Engineer: The target is a NimA-like FMN-containing flavoprotein from Crossiella: MFETTSRWELTERECLHLLGIAPIGRIVFTEQALPAILPVRFVLREGGIILRTTADSRLARAVRDAVVAFEVDHFTDAHCAGWSVVALGRVRALRDPLPANVLAVLERCAGPAAARPHYLRIGIELLSGHRRDA

The starting minibinder has 85 residues: GALDFVEDDPELRAYAEKTRRRIKKLSPEERRDALRVSKMILRHFAPSFDLDALDDDTIIVLFALMMGILSPEGPRGFFRRVFSS

The predicted pose of the binder on its target:
């Protein structure tokens, strides 16, 4: 007989904490009416998720002024224990300059091709999070 | 079933039908990926749906409808944008 895994809902505070310590997440968006997902580096700052793209990229075109989801997780032992957090929010182009420490995170592993960076901010409007025990 | 709420809304019904047609053009790998993403998000924001009881295409359609309903531009604006590529 196999035991079912217990789940707990995370508070908003716990969700924000976990978002703040995760280095990579997944932006989940709609492309031609179908779900699409892309792993990205990001920074949580002032209630928003900041990520890098390029102005004419697939991502930039698909999410212009759209609502998207953003997911981070960490699971061990074939996903038996861990946590998952999803944020929903509207994407806006970020106009303000970013601090050097934020840029260092966002530019890590940037490709060698010269592309003008384009920064997006997801303003978090809804949060959901769950934790599982082994 | 899970999509009964679109029966009384001709616009939502039309969007569900358009999404189903786009699903049929996916490769098996693309379809599995779309399903995985849809389930991931729906488990967080629509837990009242028993996803294990739904066929795969219905799950993907439900995700598309949810994103339209949650959009600030509303479902009409959202679906007009995503289908007018």
């Amino acid at each position: 007989m196999f035991e079912t895994t217990s789940r707990w809902e995370l508070t908003e505070r716990e969700c924000l904490h976990l978002l703040g310590i995760a280095p990579i997440g997944r932006i989940v968006f709609t492309e031609q009416a179908l779900p699409a997902i892309l792993p990205v580096r990001f920074v949580l700052r002032e209630g928003g998720i900041i990520l890098r793209t390029t102005a004419d990229s697939r991502l930039a075109r698909a999410v212009r002024d759209a609502v998207v989801a953003f997911e981070v997780d960490h699971f061990t032992d074939a996903h038996c224990a861990g946590w998952s957090v999803v944020a929903l929010g509207r994407v806006r182009a970020l106009r303000d300059p970013l601090p050097a420490n934020v840029l260092a995170v966002l530019e890590r592993c940037a490709g060698p091709a010269a592309a003008r960076p384009h920064y997006l901010r997801i303003g978090i409007e809804l949060l959901s999070g769950h934790r599982r025990d082994a | 079933g899970a999509l009964d709420f679109v029966e009384d809304d001709p616009e939502l019904r039309a969007y569900a039908e358009k999404t189903r047609r786009r699903i049929k053009k996916l490769s098996p790998e693309e379809r599995r990926d779309a399903l995985r993403v849809s389930k991931m998000i729906l488990r967080h924001f629509a837990p009242s749906f028993d996803l294990d009881a739904l066929d795969d295409d219905t799950i993907i359609v439900l995700f598309a409808l949810m994103m339209g309903i949650l959009s600030p531009e509303g479902p009409r604006g959202f679906f007009r944008r995503v289908f007018s590529s």

Where do they meet?

Analyst: Mostly on the target's strands, including residues 28 to 37, 67 to 71, 84 to 90 and 125 to 130. All structures and binding outcomes here are computed, with nothing measured.

Engineer: The first step is S to T at position 38, in binder helix 2, where serine grazes target P35. How's binding affected?

Analyst: Negatively, by prediction. Threonine rests against target P35, but binder V37 loses that contact. The branched side chain may crowd its neighbour or strain the helix.

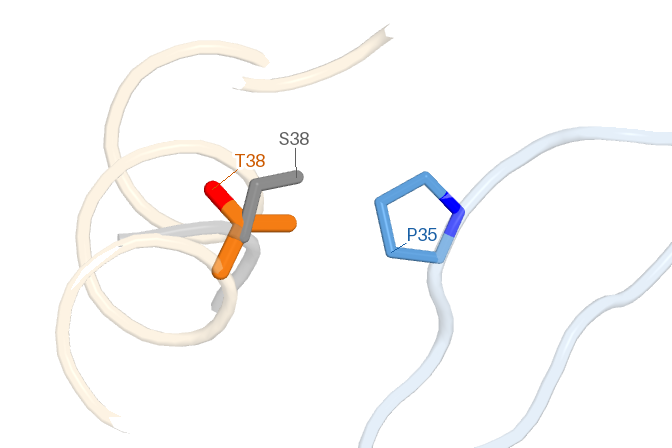
S to T at position 38 beside target P35, with the old side chain gray, the new one orange and target residues blue. The close-ups each come from a single predicted structure, whose polar contacts are dashed; some don't hold up in repeat predictions, and the text doesn't count them.

Engineer: Take F to M at position 63 and V to F at position 82. F63, in helix 3, covers target V28 and P35; V82, in helix 4, meets target A33. Does this variant hold on as well?

Analyst: No, it is predicted to hold less well. M63 keeps only target P35, F82 finds no stable partner, and binder A34 and V37 lose P35. Either mutation could be loosening this hydrophobic cluster.

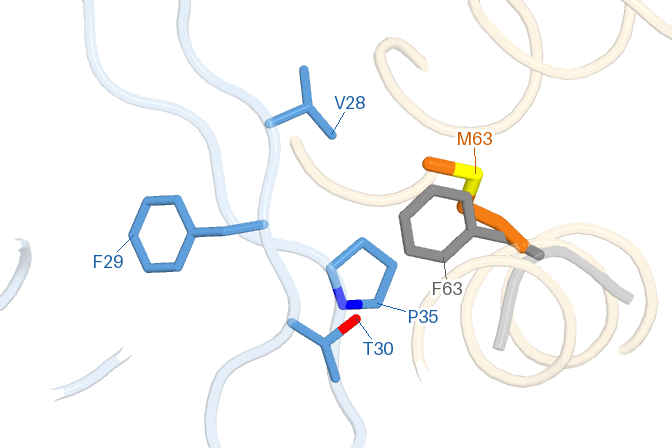
F to M at position 63, with target V28, F29, T30 and P35.

Engineer: Return to the serine skimming target P35. Evaluate S to A at position 38 against the baseline.

Analyst: It probably matches the baseline, which stays unchanged. Alanine makes no lasting target contact, suggesting that the serine hydroxyl is dispensable and threonine's trouble is its shape.

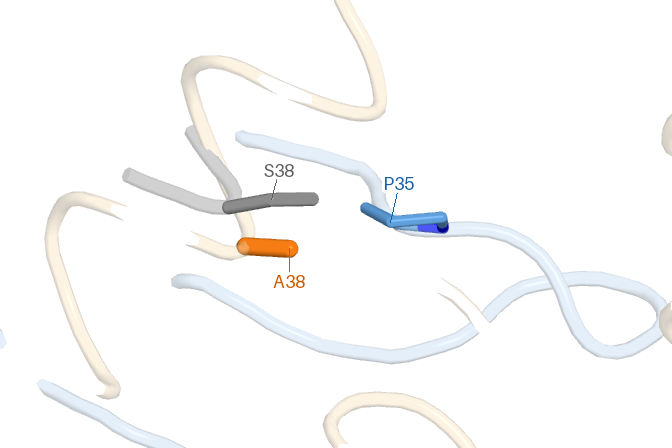
S to A at position 38, near target P35.

Engineer: In helix 2, I41 touches target V28, A69 and V86, while F45 covers target V86, L88, L126 and S128. Good or bad for binding: I to Y at position 41 with F to E at position 45?

Analyst: Very bad, the prediction says. No reliable bound arrangement emerges, so new contacts are unknown. Burying a charge among hydrophobic residues is probably costly, and tyrosine may be too large, but their effects can't be separated.

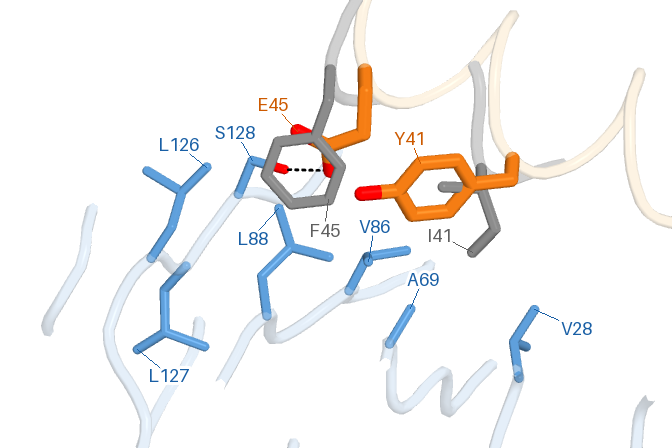
I to Y at position 41 and F to E at position 45, with target V28, A69, V86, L88 and L126.

Engineer: Binder H44, in helix 2, hydrogen-bonds to target S84 and S128 and lies across both their strands; loop residue S71 brushes target V67. Predict how H to M at position 44 with S to M at position 71 affects complex formation.

Analyst: It is predicted to be disfavoured. M44 retains most packing and its backbone bond to target S128, and M71's backbone bonds to target R90. Histidine's side-chain hydrogen bonds disappear, a plausible cost, and binder M40 loses target E71.

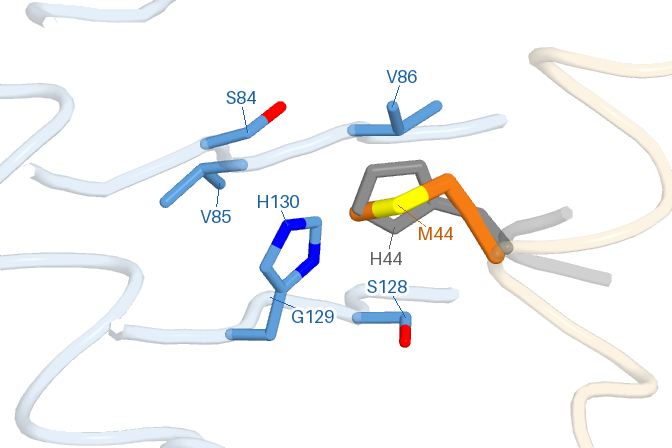
H to M at position 44, with target S84, V86, S128 and H130.

Engineer: Next come T to S at position 19, in helix 1, and I to V at position 69, in helix 3. T19 just reaches target A33 and L34; I69 has no consistent target contact. How's binding affected?

Analyst: Positively, in the prediction, and both mutations enter the baseline. S19 nestles against target A33 and hydrogen-bonds to its backbone, while V69 stays off the interface. Binder K18 gains target Q32, and binder A64 gains target A33. The smaller serine may let this loop approach, though neither mutation is tested alone.

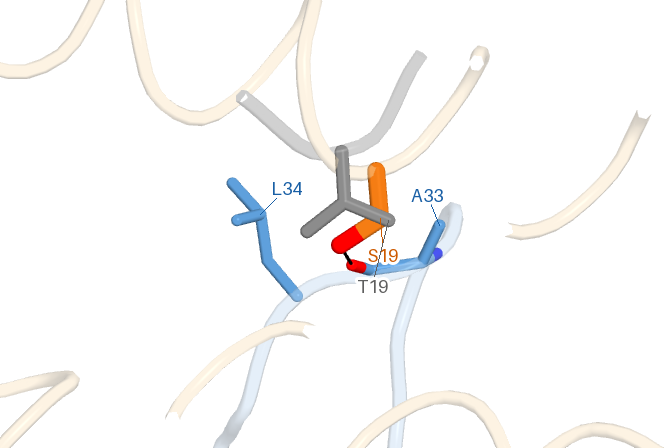
T to S at position 19, with target A33 and L34.

Engineer: In helix 4, P75 sits against target L88. How does P to I at position 75 compare with this baseline?

Analyst: It probably outperforms it, and is carried forward. Isoleucine spans target L88 and L126, while binder P72 gains target V67 and E125. A larger hydrophobic side chain likely covers the leucine pair better, and removing proline may also let the helix adjust.

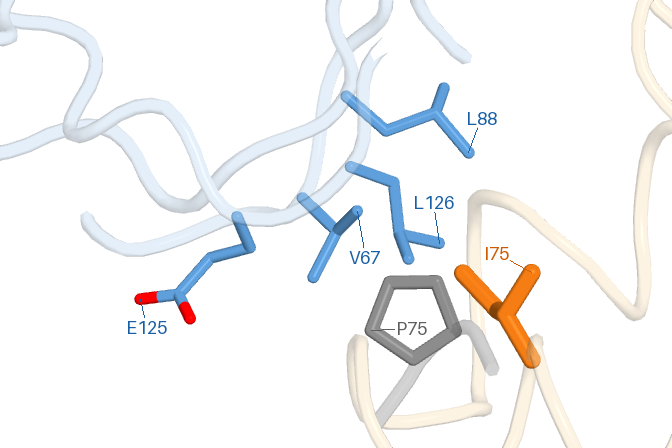
P to I at position 75, with target V67, L88, E125 and L126.

Engineer: Binder V37 touches target P35 and I37; binder I41 touches target V28, A69 and V86. Good or bad: V to I at position 37 with I to V at position 41?

Analyst: Neither, as modelled, so the baseline stands. Position 37 adds target A36, while position 41 gives up target V86. The gain and loss may cancel.

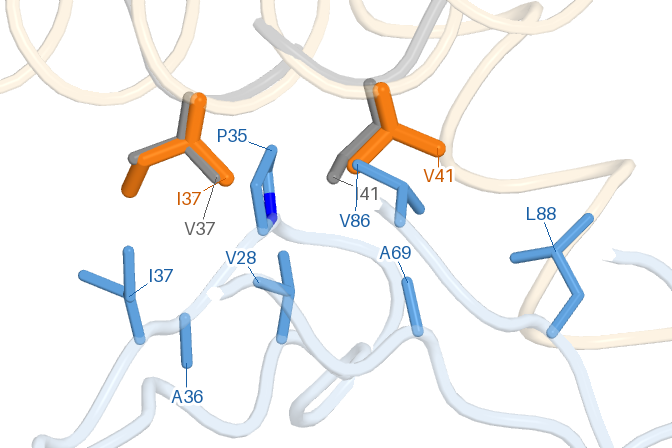
V to I at position 37 and I to V at position 41, with target V28, P35, A36, I37, A69 and V86.

Engineer: A34, in helix 2, leans on target P35. Predict the effect of A to R at position 34.

Analyst: Complex formation is predicted to be unaffected. Arginine keeps the contact and hydrogen-bonds to that proline's backbone. Immobilising a long, flexible side chain may offset the bond's value.

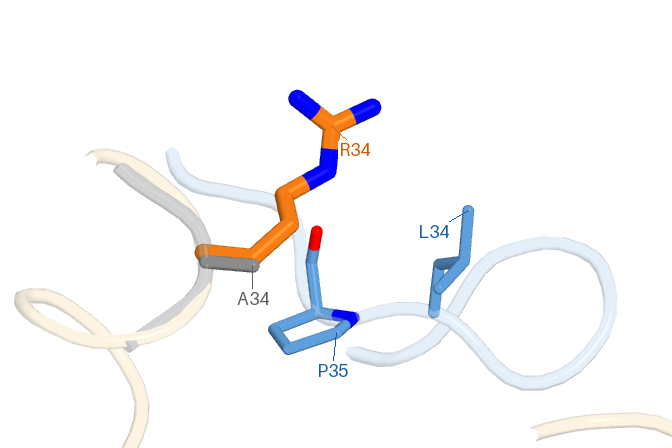
A to R at position 34, with target L34 and P35.

Engineer: R31, in helix 2, lacks a regular target partner, and binder S71 now grazes target R90. How's binding affected by R to K at position 31 with S to T at position 71?

Analyst: It isn't, really, by prediction. K31 remains unengaged, and T71 only brushes target V67 and R90. Both seem too peripheral for conservative changes to matter.

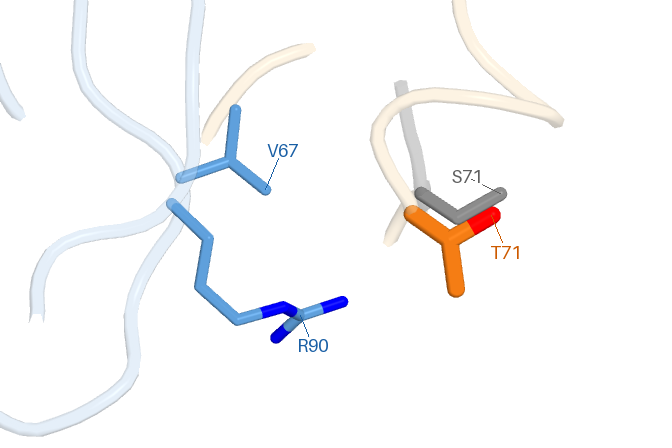
S to T at position 71, with target V67 and R90.

Engineer: With only S to T at position 71, replacing that serine near target R90, does the binder hold on as well?

Analyst: Yes, it is expected to hold just as well. Threonine also scarcely reaches target R90. Binder R22 stops packing against target Q32, apparently at little cost.

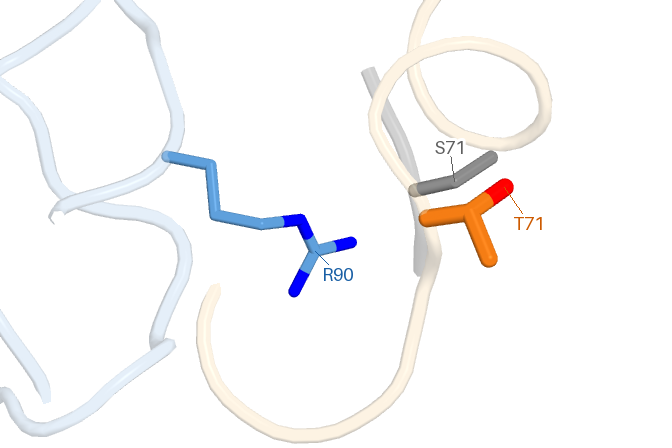
S to T at position 71, beside target R90.

Engineer: Binder H44 bonds to target S84, S128 and H130, and binder F45 covers target V86, L88 and S128. Evaluate H to Y at position 44 with F to L at position 45.

Analyst: It probably underperforms the baseline. Y44 still bonds to target S84 and, through its backbone, S128, but loses target V85, G129 and H130. L45 merely skims the hydrophobic patch. Poorer fit at either position could explain it.

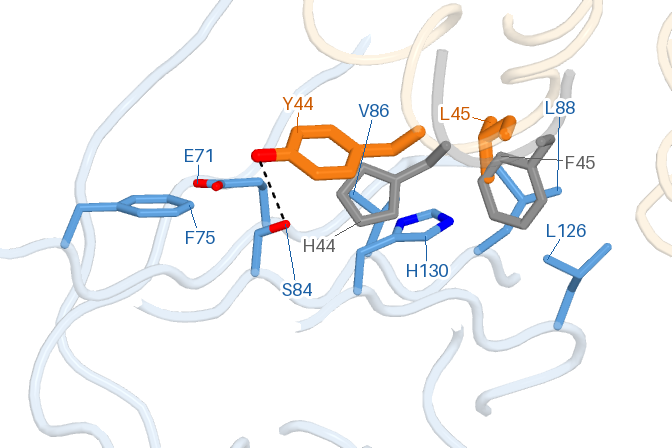
H to Y at position 44 and F to L at position 45, with target S84, V86, L88, L126 and H130.

Engineer: Good or bad: D to L at position 33, in helix 2, with L to M at position 54, in a loop? Neither original residue reliably meets the target.

Analyst: Neither good nor bad, as computed. The replacements don't engage it either, so their hydrophobic surface presumably goes unused.

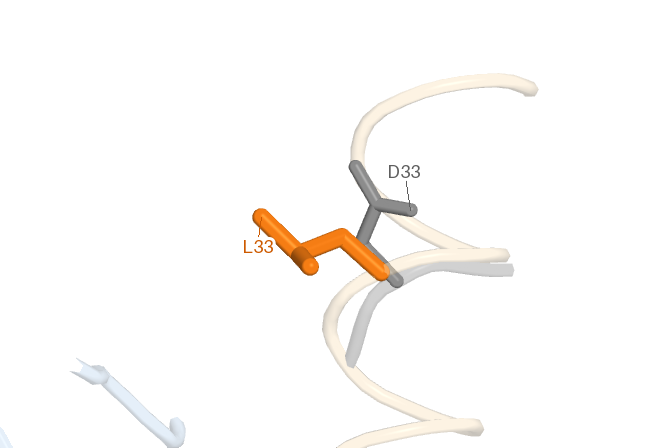
D to L at position 33, with no target residue close enough to draw.

Engineer: Predict the outcome of S to P at position 71, again replacing the light touch on target R90.

Analyst: It is predicted to leave complex formation unaffected. Proline grazes target V67 and R90, and binder P72 picks up target G89. This loop appears to tolerate stiffening.

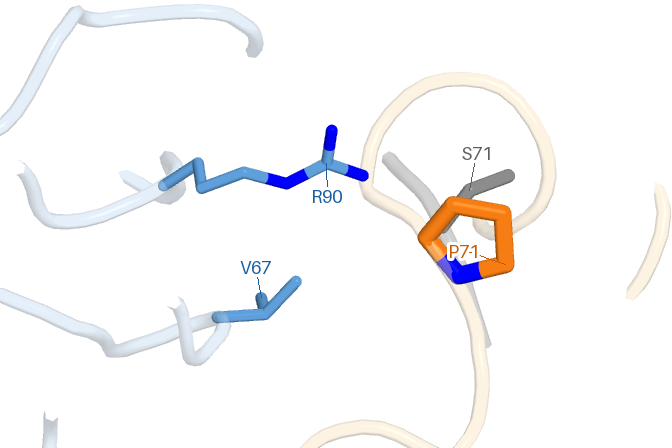
S to P at position 71, with target V67 and R90.

Engineer: And what does A to V at position 34, where alanine meets target P35, do to complex formation?

Analyst: It is predicted to disfavour it. Valine keeps target P35, while binder H44 loses target G129. Contacts explain little, since that loss also accompanies the neutral alanine at position 38. Arginine fits at position 34, so branching close to the helix backbone is a likelier problem than size.

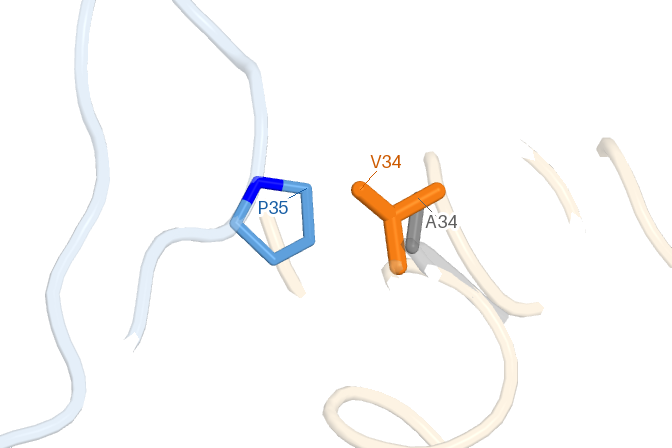
A to V at position 34, beside target P35.

Engineer: R22, in helix 1, hydrogen-bonds to the side chain and backbone of target Q32 and lies against target L34. How's binding affected by R to K at position 22?

Analyst: Hardly at all, by prediction. Lysine keeps only target L34, and binder K18, S19 and A64 lose packing around target Q32 and A33. The contacts don't explain why this is tolerated.

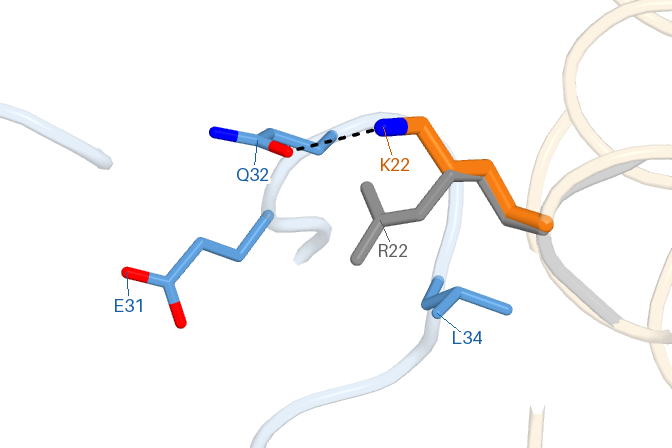
R to K at position 22, with target E31, Q32 and L34.

Engineer: Loop residue P47 touches target H130, and A64, in helix 3, touches target A33. With P to N at position 47 and A to T at position 64, does the binder hold on as well?

Analyst: Yes, about as well in the model. T64 contacts target T30, A33, L34 and P35, while N47 leaves target H130 and only grazes target E9. One change may offset the other.

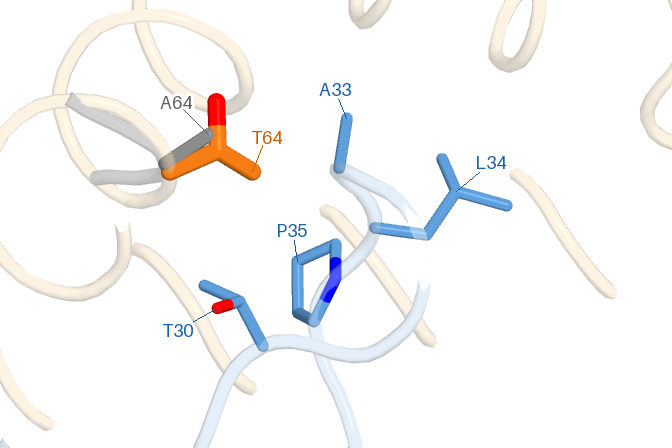
A to T at position 64, with target T30, A33, L34 and P35.

Engineer: Evaluate H to L at position 44 alone, replacing the histidine that bridges target S84 and S128.

Analyst: It probably underperforms the baseline. Leucine retains just target V86 and the backbone bond to target S128. Alongside the methionine and tyrosine variants, this suggests the site suits a compact polar ring that can bond to both serines.

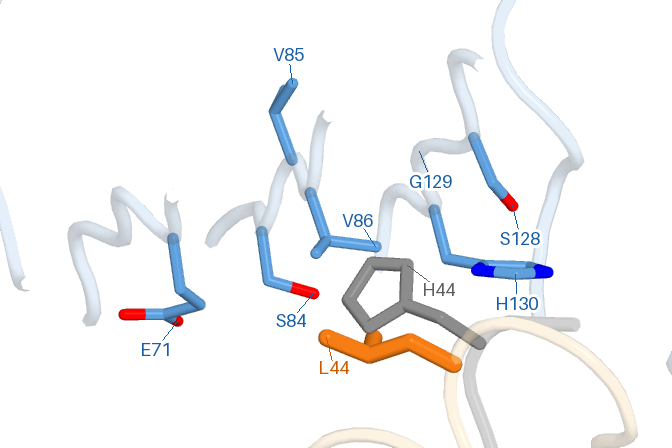
H to L at position 44, with target S84, V86, S128 and H130.

Engineer: Which design comes out best?

Analyst: The one carrying T to S at position 19, I to V at position 69 and P to I at position 75. It is predicted to bind far better than the start, with a confidently modelled interface: GALDFVEDDPELRAYAEKSRRRIKKLSPEERRDALRVSKMILRHFAPSFDLDALDDDTIIVLFALMMGVLSPEGIRGFFRRVFSS

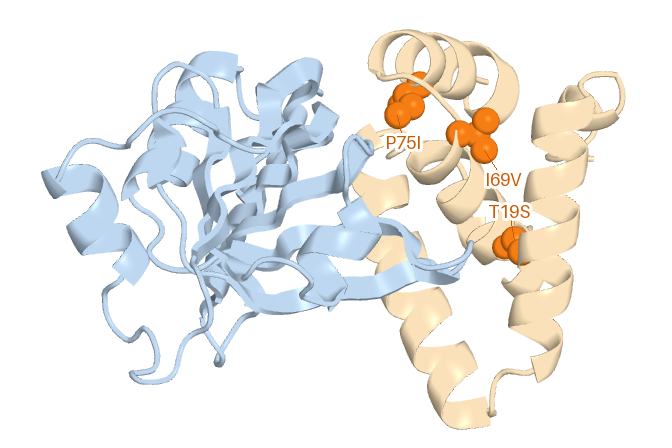
The final complex, with the target pale blue, the binder pale orange and side chains that differ from the start as orange spheres.

Engineer: What does this target want from a binder?

Analyst: The predictions favour histidine at binder position 44, bridging target S84 and S128, with hydrophobic packing nearby. Binder I41 and F45 cover the patch around target V86, I75 spans target L88 and L126, and F63 covers target V28 and P35. A small hydrogen-bonding residue at position 19 appears to suit the backbone of target A33, though the evidence there, as at 41, 45 and 63, comes from paired mutations.

They disfavour replacing H44, putting beta-branched side chains at binder positions 34 or 38, and combining bulk at 41 with charge at 45. Extra contacts alone don't ensure better predicted binding; side chains need to suit both the target's surface and their own helix.